The target is a type II toxin-antitoxin system RelE/ParE family toxin from Polynucleobacter.

Target sequence (residues cited without a prefix): MISKKLILLDFANRDADKIIKDTVCDYGLAASLKLIDELEKSLRRIGRYPKLGSLRIGQEISFDNLRSYALKKAPYIIFYLEHEEYIGVIRILHQKQDIPFWLENLG

Starting antibody Fv (heavy chain H: and light chain L:, each numbered sequentially): VH: QVQLVQSGAEVKKPGASVKVSCETSGYTFTSHLISWVRQAPGHGLEWMGWIKPSSGYTNYAQKLQGRVTMTTDTSTSTAYMELRSLRSDDTAVYYCARAQDGDLALAYWGQGTLVTVSS VL: DIQMTQSPSSVSASVGDRVTITCRASQGIKSDLAWFQHKPGKAPKLLIYAASSLQSGVPSRFSGSGSGTDFTLTISSLQPEDFATYYCQQYWSPSFTFGQGTRLEIK

The two are predicted to dock like this:
């Protein structure tokens, strides 16, 4: 077993929903389906290689063990924590958003 | 050669459910959306929903939300559409259709399945 | 949902005539529009996709034009086999929608 279970937490689910809806609104269904494919590929890769995500942003904002993974074909970053039995995705943010603000306002 | 072959005609009573199958061949099953479209006698074409076989993601027509479920079985390259709580106005020919290469327009169609709902 | 309104509801024309059918979307769909021909007892047949791209195997007398909200299907020289009902469909939004159809009758 080389892939860890990956769970999108509440804020990450809402982030994904908003990103998909905005993409449909601005660029149509075809673009949103490609974005969904890119998100799914990235999440599978994180599940297989949890330590690929950078610790840099987490260190900058003193958020222990926070990893970030930038999508290759879209301007979004997946923020996640690796736990012993699973990976928790906490946010999916646009790379130009105020990332420290949105990560500090988690429940 | 892309081919979509549907299950045979069905006769149902009001309140029952129907599950229509659509067996695909001639392409990679997970590479394209499958839509379901129906036409009741004397009416136009009505899009029912689509399924993305690679992920199972679906979107249903608003008026059918809660009554329809679309699924796939990738091991048999088959899509399914289940319609529950049937009414007489669900009498229609039901089609499956596959999206075009590089576009979402419905390029390839099954032969249609007549579902008759009568008491 | 995006409403698709076709005009006219029916048209009666002679072999050799030029026929135009229009389709209006309730909001912008760029060029994510298809035209279908439907004959009783047969599956619908894709004629035009992406507003103006002719599907393989469709006669060149069929053409499509338009973008945004206003679209046109043209049959340049009507043939006896063109007796059918014609539908537009948008696929810009996640909920695809058909126009109500245009019945073409040959005199």
């Amino acid at each position: 077993m080389i892939s860890k279970k990956l769970i999108l937490l509440d804020f990450a689910n809402r982030d994904a929903d908003k990103i998909i809806k905005d993409t449909v609104c601005d660029y149509g269904l075809a673009a949103s389906l490609k974005l969904i494919d890119e998100l799914e590929k990235s999440l599978r890769r994180i599940g297989r290689y949890p330590k690929l995500g950078s610790l840099r942003i987490g260190q900058e904002i003193s958020f222990d063990n926070l990893r970030s993974y930038a999508l290759k074909k879209a301007p979004y970053i997946i923020f996640y924590l690796e736990h012993e039995e699973y990976i928790g995705v906490i946010r999916i943010l646009h790379q130009k958003q105020d990332i420290p603000f949105w990560l500090e306002n988690l429940g | 050669q892309v081919q979509l072959v549907q299950s045979g005609a069905e006769v149902k009573k009001p309140g029952a459910s129907v599950k229509v199958s659509c067996e695909t061949s001639g392409y990679t099953f997970t590479s394209h959306l499958i839509s379901w479209v129906r036409q009741a006698p004397g009416h136009g074409l009505e899009w029912m929903g689509w399924i993305k076989p690679s992920s199972g993601y679906t979107n249903y027509a608003q008026k059918l939300q809660g009554r329809v479920t679309m699924t796939t079985d990738t091991s048999t390259s088959t899509a399914y559409m289940e319609l529950r709580s049937l009414r007489s106005d669900d009498t229609a020919v039901y089609y499956c259709a596959r999206a075009q290469d590089g576009d979402l327009a419905l390029a390839y169609w099954g032969q249609g399945t007549l579902v008759t709902v009568s008491s | 949902d995006i409403q698709m309104t076709q005009s006219p509801s029916s048209v009666s024309a002679s072999v050799g005539d030029r026929v135009t059918i229009t389709c209006r979307a309730s909001q912008g769909i760029k060029s994510d529009l298809a035209w279908f021909q439907h004959k009783p007892g047969k599956a619908p047949k894709l004629l035009i996709y992406a507003a103006s791209s002719l599907q393989s195997g469709v006669p060149s007398r069929f053409s499509g034009s338009g973008s945004g909200t206003d679209f046109t299907l043209t049959i340049s020289s009507l043939q006896p086999e063109d007796f059918a009902t014609y539908y537009c469909q948008q696929y810009w939004s996640p909920s695809f929608t058909f126009g109500q159809g245009t019945r073409l009758e040959i005199k």

Nothing here has been measured, and all structures and effects on binding are computational predictions.

## Candidate 1: H:S54F

H:Ser54, in CDR-H2, only grazes Asp37. The prediction for H:S54F is that binding goes down. No reliable pose emerges, though a bulky hydrophobic ring may be ill suited to this charged part of the target. The starting design remains the parent, the best design so far.

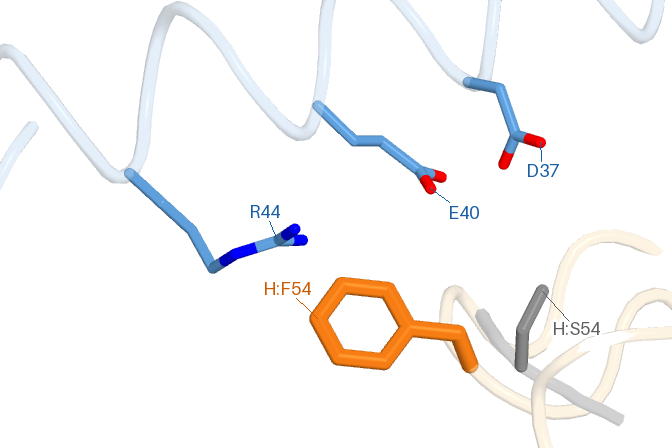
H:S54F near Asp37, Glu40 and Arg44, with the old side chain gray, the new one orange and target residues blue. Throughout, dashed lines are the polar contacts of just the one model drawn; the description keeps to bonds found in a majority of the models.

## Candidate 2: H:A99G

H:Ala99, in CDR-H3, has no persistent contact with the target. With the parent as the baseline, H:A99G raises predicted affinity and is carried forward. Glycine makes no steady contact either, so any benefit is presumably indirect, perhaps through greater freedom in the loop backbone.

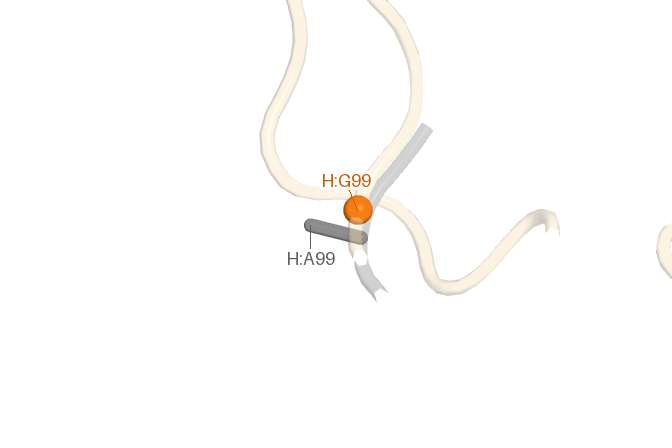
H:A99G, with no target residue close enough to draw.

## Candidate 3: L:F96W

L:Phe96, in CDR-L3, rests against Leu29. With L:F96W swapped in, the Fv is predicted to be a stronger binder, and the substitution is kept. Tryptophan meets the same leucine, and its larger ring probably covers that hydrophobic side chain more fully.

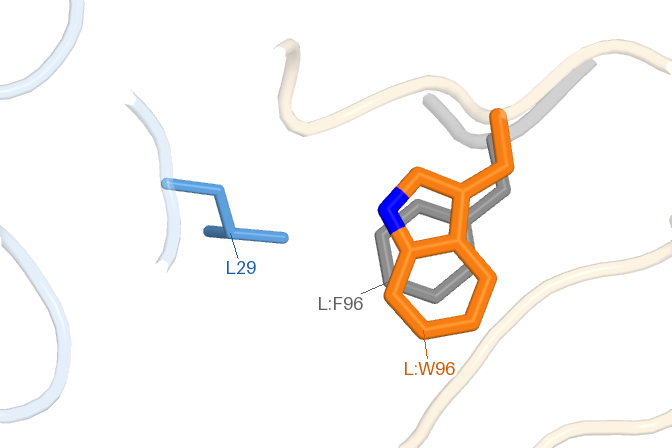
L:F96W beside Leu29.

## Candidate 4: L:W92T

L:Trp92, in CDR-L3, lies across Asp26, Tyr27 and Gly28, and its backbone hydrogen-bonds to that of Leu29. Put simply, L:W92T is expected to make the Fv hold the target far less tightly, and it is discarded. The backbone bond survives, but the side-chain packing disappears, as does the contact of L:Pro94 with Leu29. Threonine seems too small to cover this turn in the target.

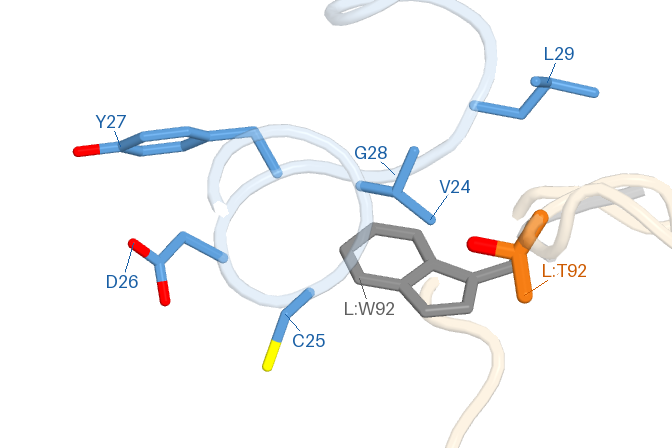
L:W92T beside the stretch from Val24 to Leu29.

## Candidate 5: H:S55N and L:P94F

H:Ser55, in CDR-H2, brushes Glu40, while L:Pro94, in CDR-L3, contacts Val24 and Leu29. Together the substitutions strengthen modelled binding, and both enter the parent.

H:Asn55 packs against Glu40 and hydrogen-bonds to it, while L:Phe94 keeps the proline's partners and also reaches Ile20 and Lys21. Elsewhere, L:Lys30 gains a hydrogen bond to the Asp26 backbone, and H:Lys52 loses packing against Leu33 and Ile36. Either the polar pairing or the wider hydrophobic coverage could account for the gain, and their shares cannot be separated.

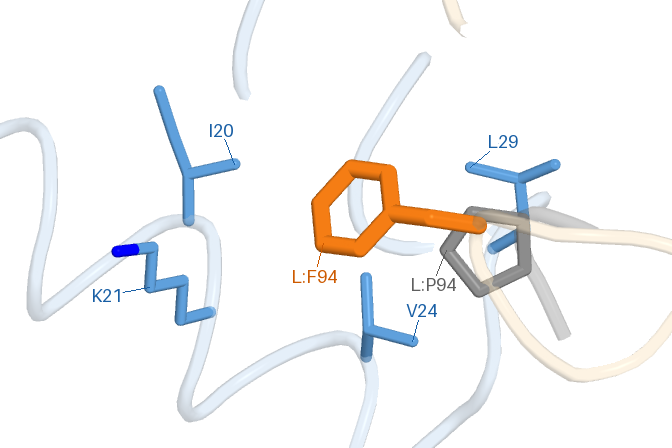
L:P94F among Ile20, Lys21, Val24 and Leu29.

## Candidate 6: L:S93G

L:Ser93, in CDR-L3, makes only glancing contact with Val24 and Leu29. The computed result for L:S93G is that binding holds steady, so the parent stands. Glycine is equally peripheral, suggesting that the serine hydroxyl contributes little. The bond from L:Lys30 to Asp26 is lost at no evident cost.

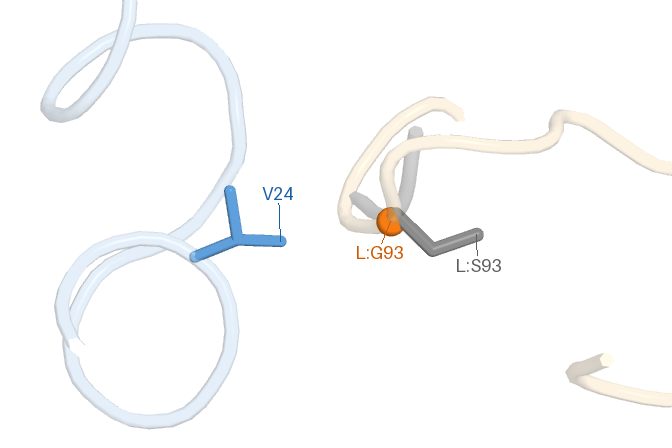
L:S93G near Val24.

## Candidate 7: H:K52R

H:Lys52, in CDR-H2, forms a salt bridge with Asp37. For H:K52R, predicted binding is down, and lysine stays. Arginine preserves the bridge, packs against Leu33 and hydrogen-bonds to its backbone, so the contacts do not explain the decline. The larger side chain may simply fit less comfortably.

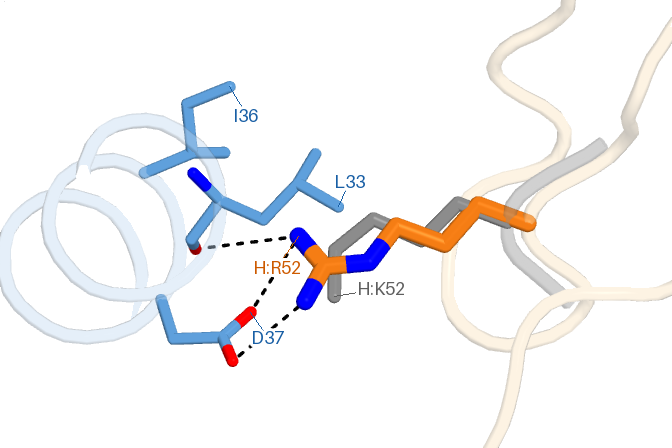
H:K52R beside Leu33, Ile36 and Asp37.

## Candidate 8: H:K52W and L:Y91V

Here the change at H:Lys52, the partner of Asp37, accompanies one at L:Tyr91, a CDR-L3 residue that skims Leu29. Relative to the parent, the pair lowers predicted affinity and is set aside.

H:Trp52 lies against Leu33 and Asp37 and hydrogen-bonds to the aspartate, but cannot form a salt bridge. H:Leu33 loses its contact with the target's Leu33, and L:Val91 stays marginal. The missing charge and a crowding ring are plausible causes, although the light-chain substitution may also contribute.

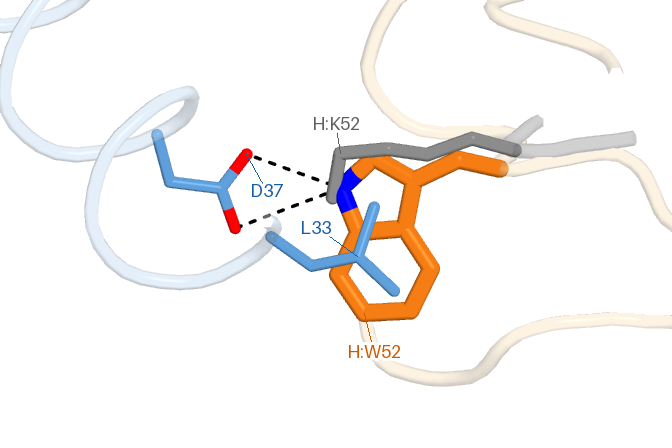
H:K52W beside the target's Leu33 and Asp37.

## Candidate 9: H:L104E and L:S93D

H:Leu104, in CDR-H3, sits against Leu29, Ala30 and Leu33, whereas L:Ser93 just brushes Val24 and Leu29. With both replaced, the Fv is modelled as a much weaker binder, and neither change is kept.

The pose shifts, with H:Glu104 retaining only Leu33 and L:Asp93 remaining peripheral. L:Lys30 loses its bond to Asp26, and L:Phe94 loses contact with Lys21. A carboxylate on a hydrophobic patch is probably costly, but the effect cannot be assigned to either substitution alone.

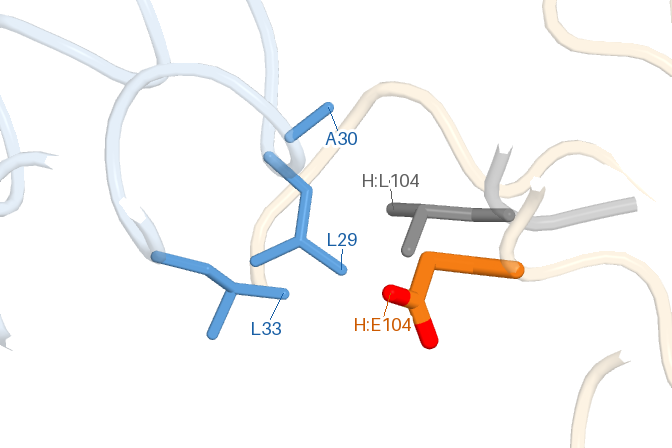
H:L104E against Leu29, Ala30 and Leu33.

## Candidate 10: H:Q100R

H:Gln100, in CDR-H3, makes no lasting target contact. With H:Q100R, the Fv is expected to bind about as tightly as before, and glutamine is retained. Arginine also fails to engage the target, so its charge apparently finds no partner there.

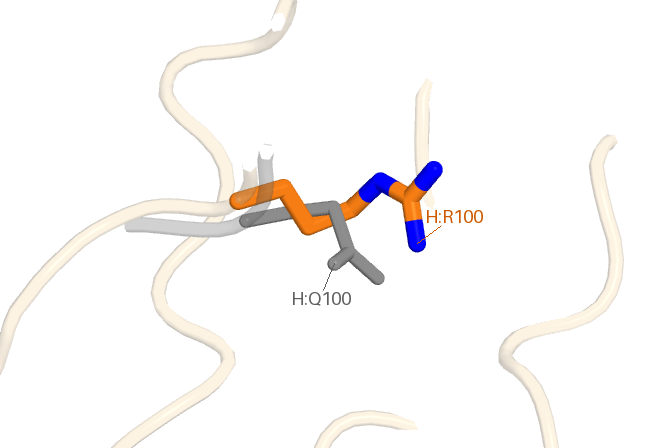
H:Q100R, with no target residue within drawing range.

## Candidate 11: L:W92Y

The ring of L:Trp92 covers Asp26, Tyr27 and Gly28 while its backbone pairs with Leu29. L:W92Y leaves predicted binding essentially unchanged and is not adopted. Tyrosine keeps the backbone bond and the packing on Tyr27 and Gly28, and hydrogen-bonds to the backbone of Cys25 and Asp26. Set beside the threonine result, this suggests that the site needs a broad aromatic side chain, though not necessarily tryptophan.

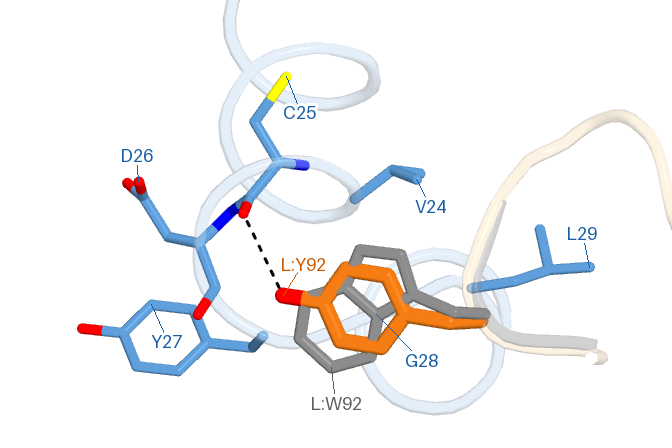
L:W92Y along the segment from Val24 to Leu29.

## Candidate 12: H:L33W

H:Leu33, in CDR-H1, packs against the target's own Leu33. Under H:L33W, computed binding deteriorates sharply, and the parent is unchanged. The complex cannot be placed with confidence, so new contacts are unknown. Tryptophan may be too large for the space that leucine fills.

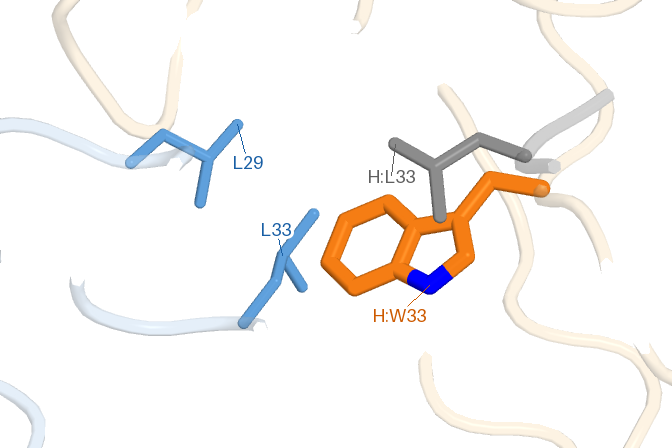
H:L33W near the target's Leu29 and Leu33.

## Candidate 13: H:N55Q

H:Asn55 rests on Glu40 and hydrogen-bonds to it. The forecast for H:N55Q is that binding stays flat, so asparagine remains. The longer amide keeps both interactions, touches Ile36 and hydrogen-bonds to Asp37, while H:Lys52 regains contact with Leu33. These additions bring no net gain, and either amide appears to satisfy this acidic site.

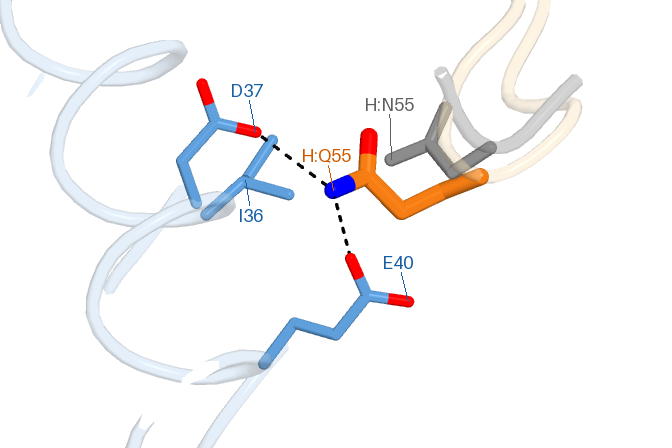
H:N55Q beside Ile36, Asp37 and Glu40.

## Candidate 14: L:S93L

L:Ser93 lies at the fringe of Val24 and Leu29. Against the parent, L:S93L greatly lowers predicted affinity and is dropped. Leucine hardly engages either residue. The L:Lys30 bond to Asp26 is lost, but glycine lost it too without penalty, so the contacts leave the result unexplained. A bulkier side chain may disturb CDR-L3 itself.

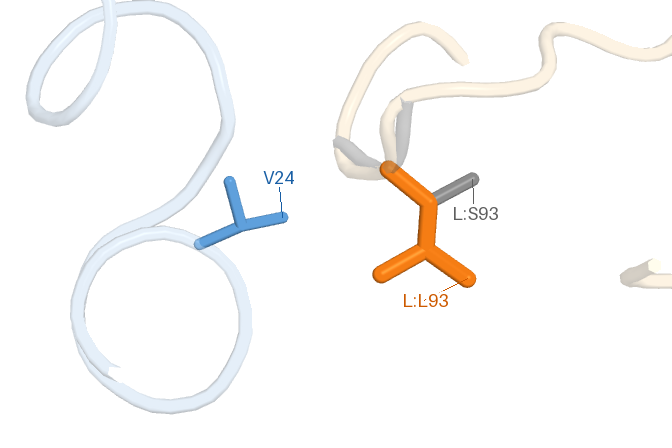
L:S93L near Val24.

## Candidate 15: H:N55W

The amide of H:Asn55 hydrogen-bonds to Glu40 and packs against it. Introducing H:N55W yields a weaker binder in the model, so the parent is retained. The ring spreads over Ile36, Leu39 and Glu40, and H:Lys52 again touches Leu33, but the hydrogen bonds to Glu40 and from L:Lys30 to Asp26 vanish. Given that glutamine is tolerated, polar pairing with Glu40 probably matters more here than added surface.

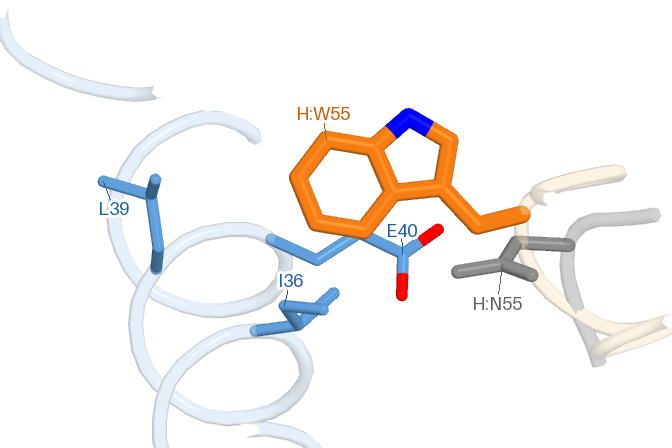
H:N55W against Ile36, Leu39 and Glu40.

## Candidate 16: L:W96I

L:Trp96 presses on Leu29. L:W96I is predicted to make the Fv grip the target far less tightly, and tryptophan stays. Isoleucine scarcely reaches Leu29, and the L:Lys30 bond to Asp26 is lost. The order of tryptophan, phenylalanine and isoleucine suggests that hydrophobicity must come with enough size to span the gap.

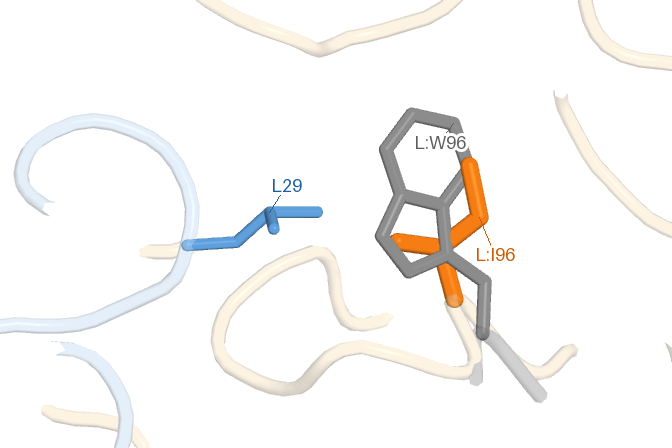
L:W96I beside Leu29.

## Candidate 17: H:W50I and H:K52S

In CDR-H2, H:Trp50 packs against Leu29 and H:Lys52 pairs with Asp37. The double substitution greatly weakens predicted binding and is not carried forward. No dependable pose is obtained. Removing both an aromatic contact and a salt bridge is the likely cause, but their separate costs are unknown.

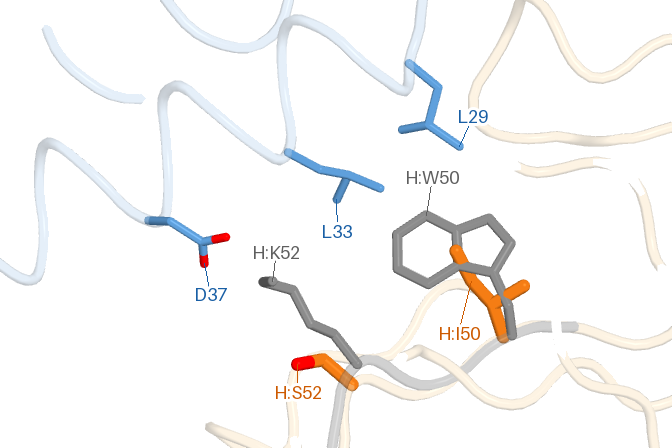
H:W50I and H:K52S laid onto the parent's pose, near Leu29, Leu33 and Asp37.

## The resulting design

The best design carries H:S55N, H:A99G, L:P94F and L:F96W. It is predicted to bind far better than the starting Fv, and its interface is modelled with confidence.

Final sequence: VH: QVQLVQSGAEVKKPGASVKVSCETSGYTFTSHLISWVRQAPGHGLEWMGWIKPSNGYTNYAQKLQGRVTMTTDTSTSTAYMELRSLRSDDTAVYYCARGQDGDLALAYWGQGTLVTVSS VL: DIQMTQSPSSVSASVGDRVTITCRASQGIKSDLAWFQHKPGKAPKLLIYAASSLQSGVPSRFSGSGSGTDFTLTISSLQPEDFATYYCQQYWSFSWTFGQGTRLEIK

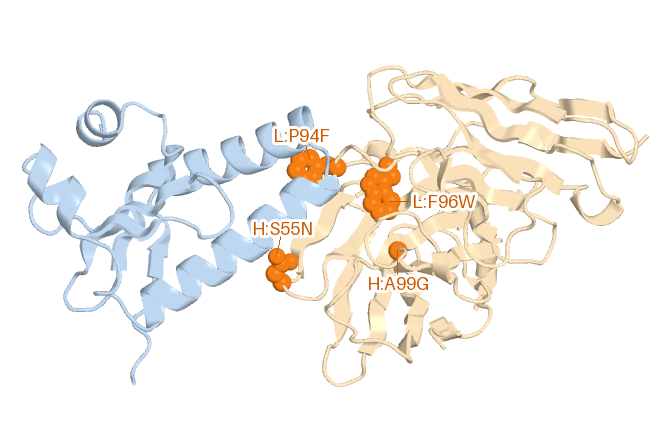
The whole final complex, with the target pale blue, the binder pale orange and side chains that differ from the start as orange spheres.

The predictions favor a hydrophobic enclosure around Leu29, formed by H:Trp50, H:Leu104, L:Phe94 and L:Trp96, with a large aromatic ring preferred at L:96. L:Phe94 extends this surface toward Ile20, Lys21 and Val24. Over the turn around Gly28, L:92 does well as tryptophan or tyrosine. Further along the target helix, H:Leu33 and H:Leu104 cover Leu33, and H:Tyr57, which was never varied, meets Ile36.

At the acidic edge, the predictions favor lysine at H:52 for Asp37 and an amide at H:55 for Glu40. Small residues suit L:93 and H:99, although neither packs firmly on the target. They argue against bulky rings at H:33, H:54 and H:55, leucine at L:93, and small or aliphatic replacements at L:92 and L:96. Less certainly, they discourage charge at H:104. Additional contacts alone do not promise better predicted binding, as the substitutions at H:52 and H:55 show.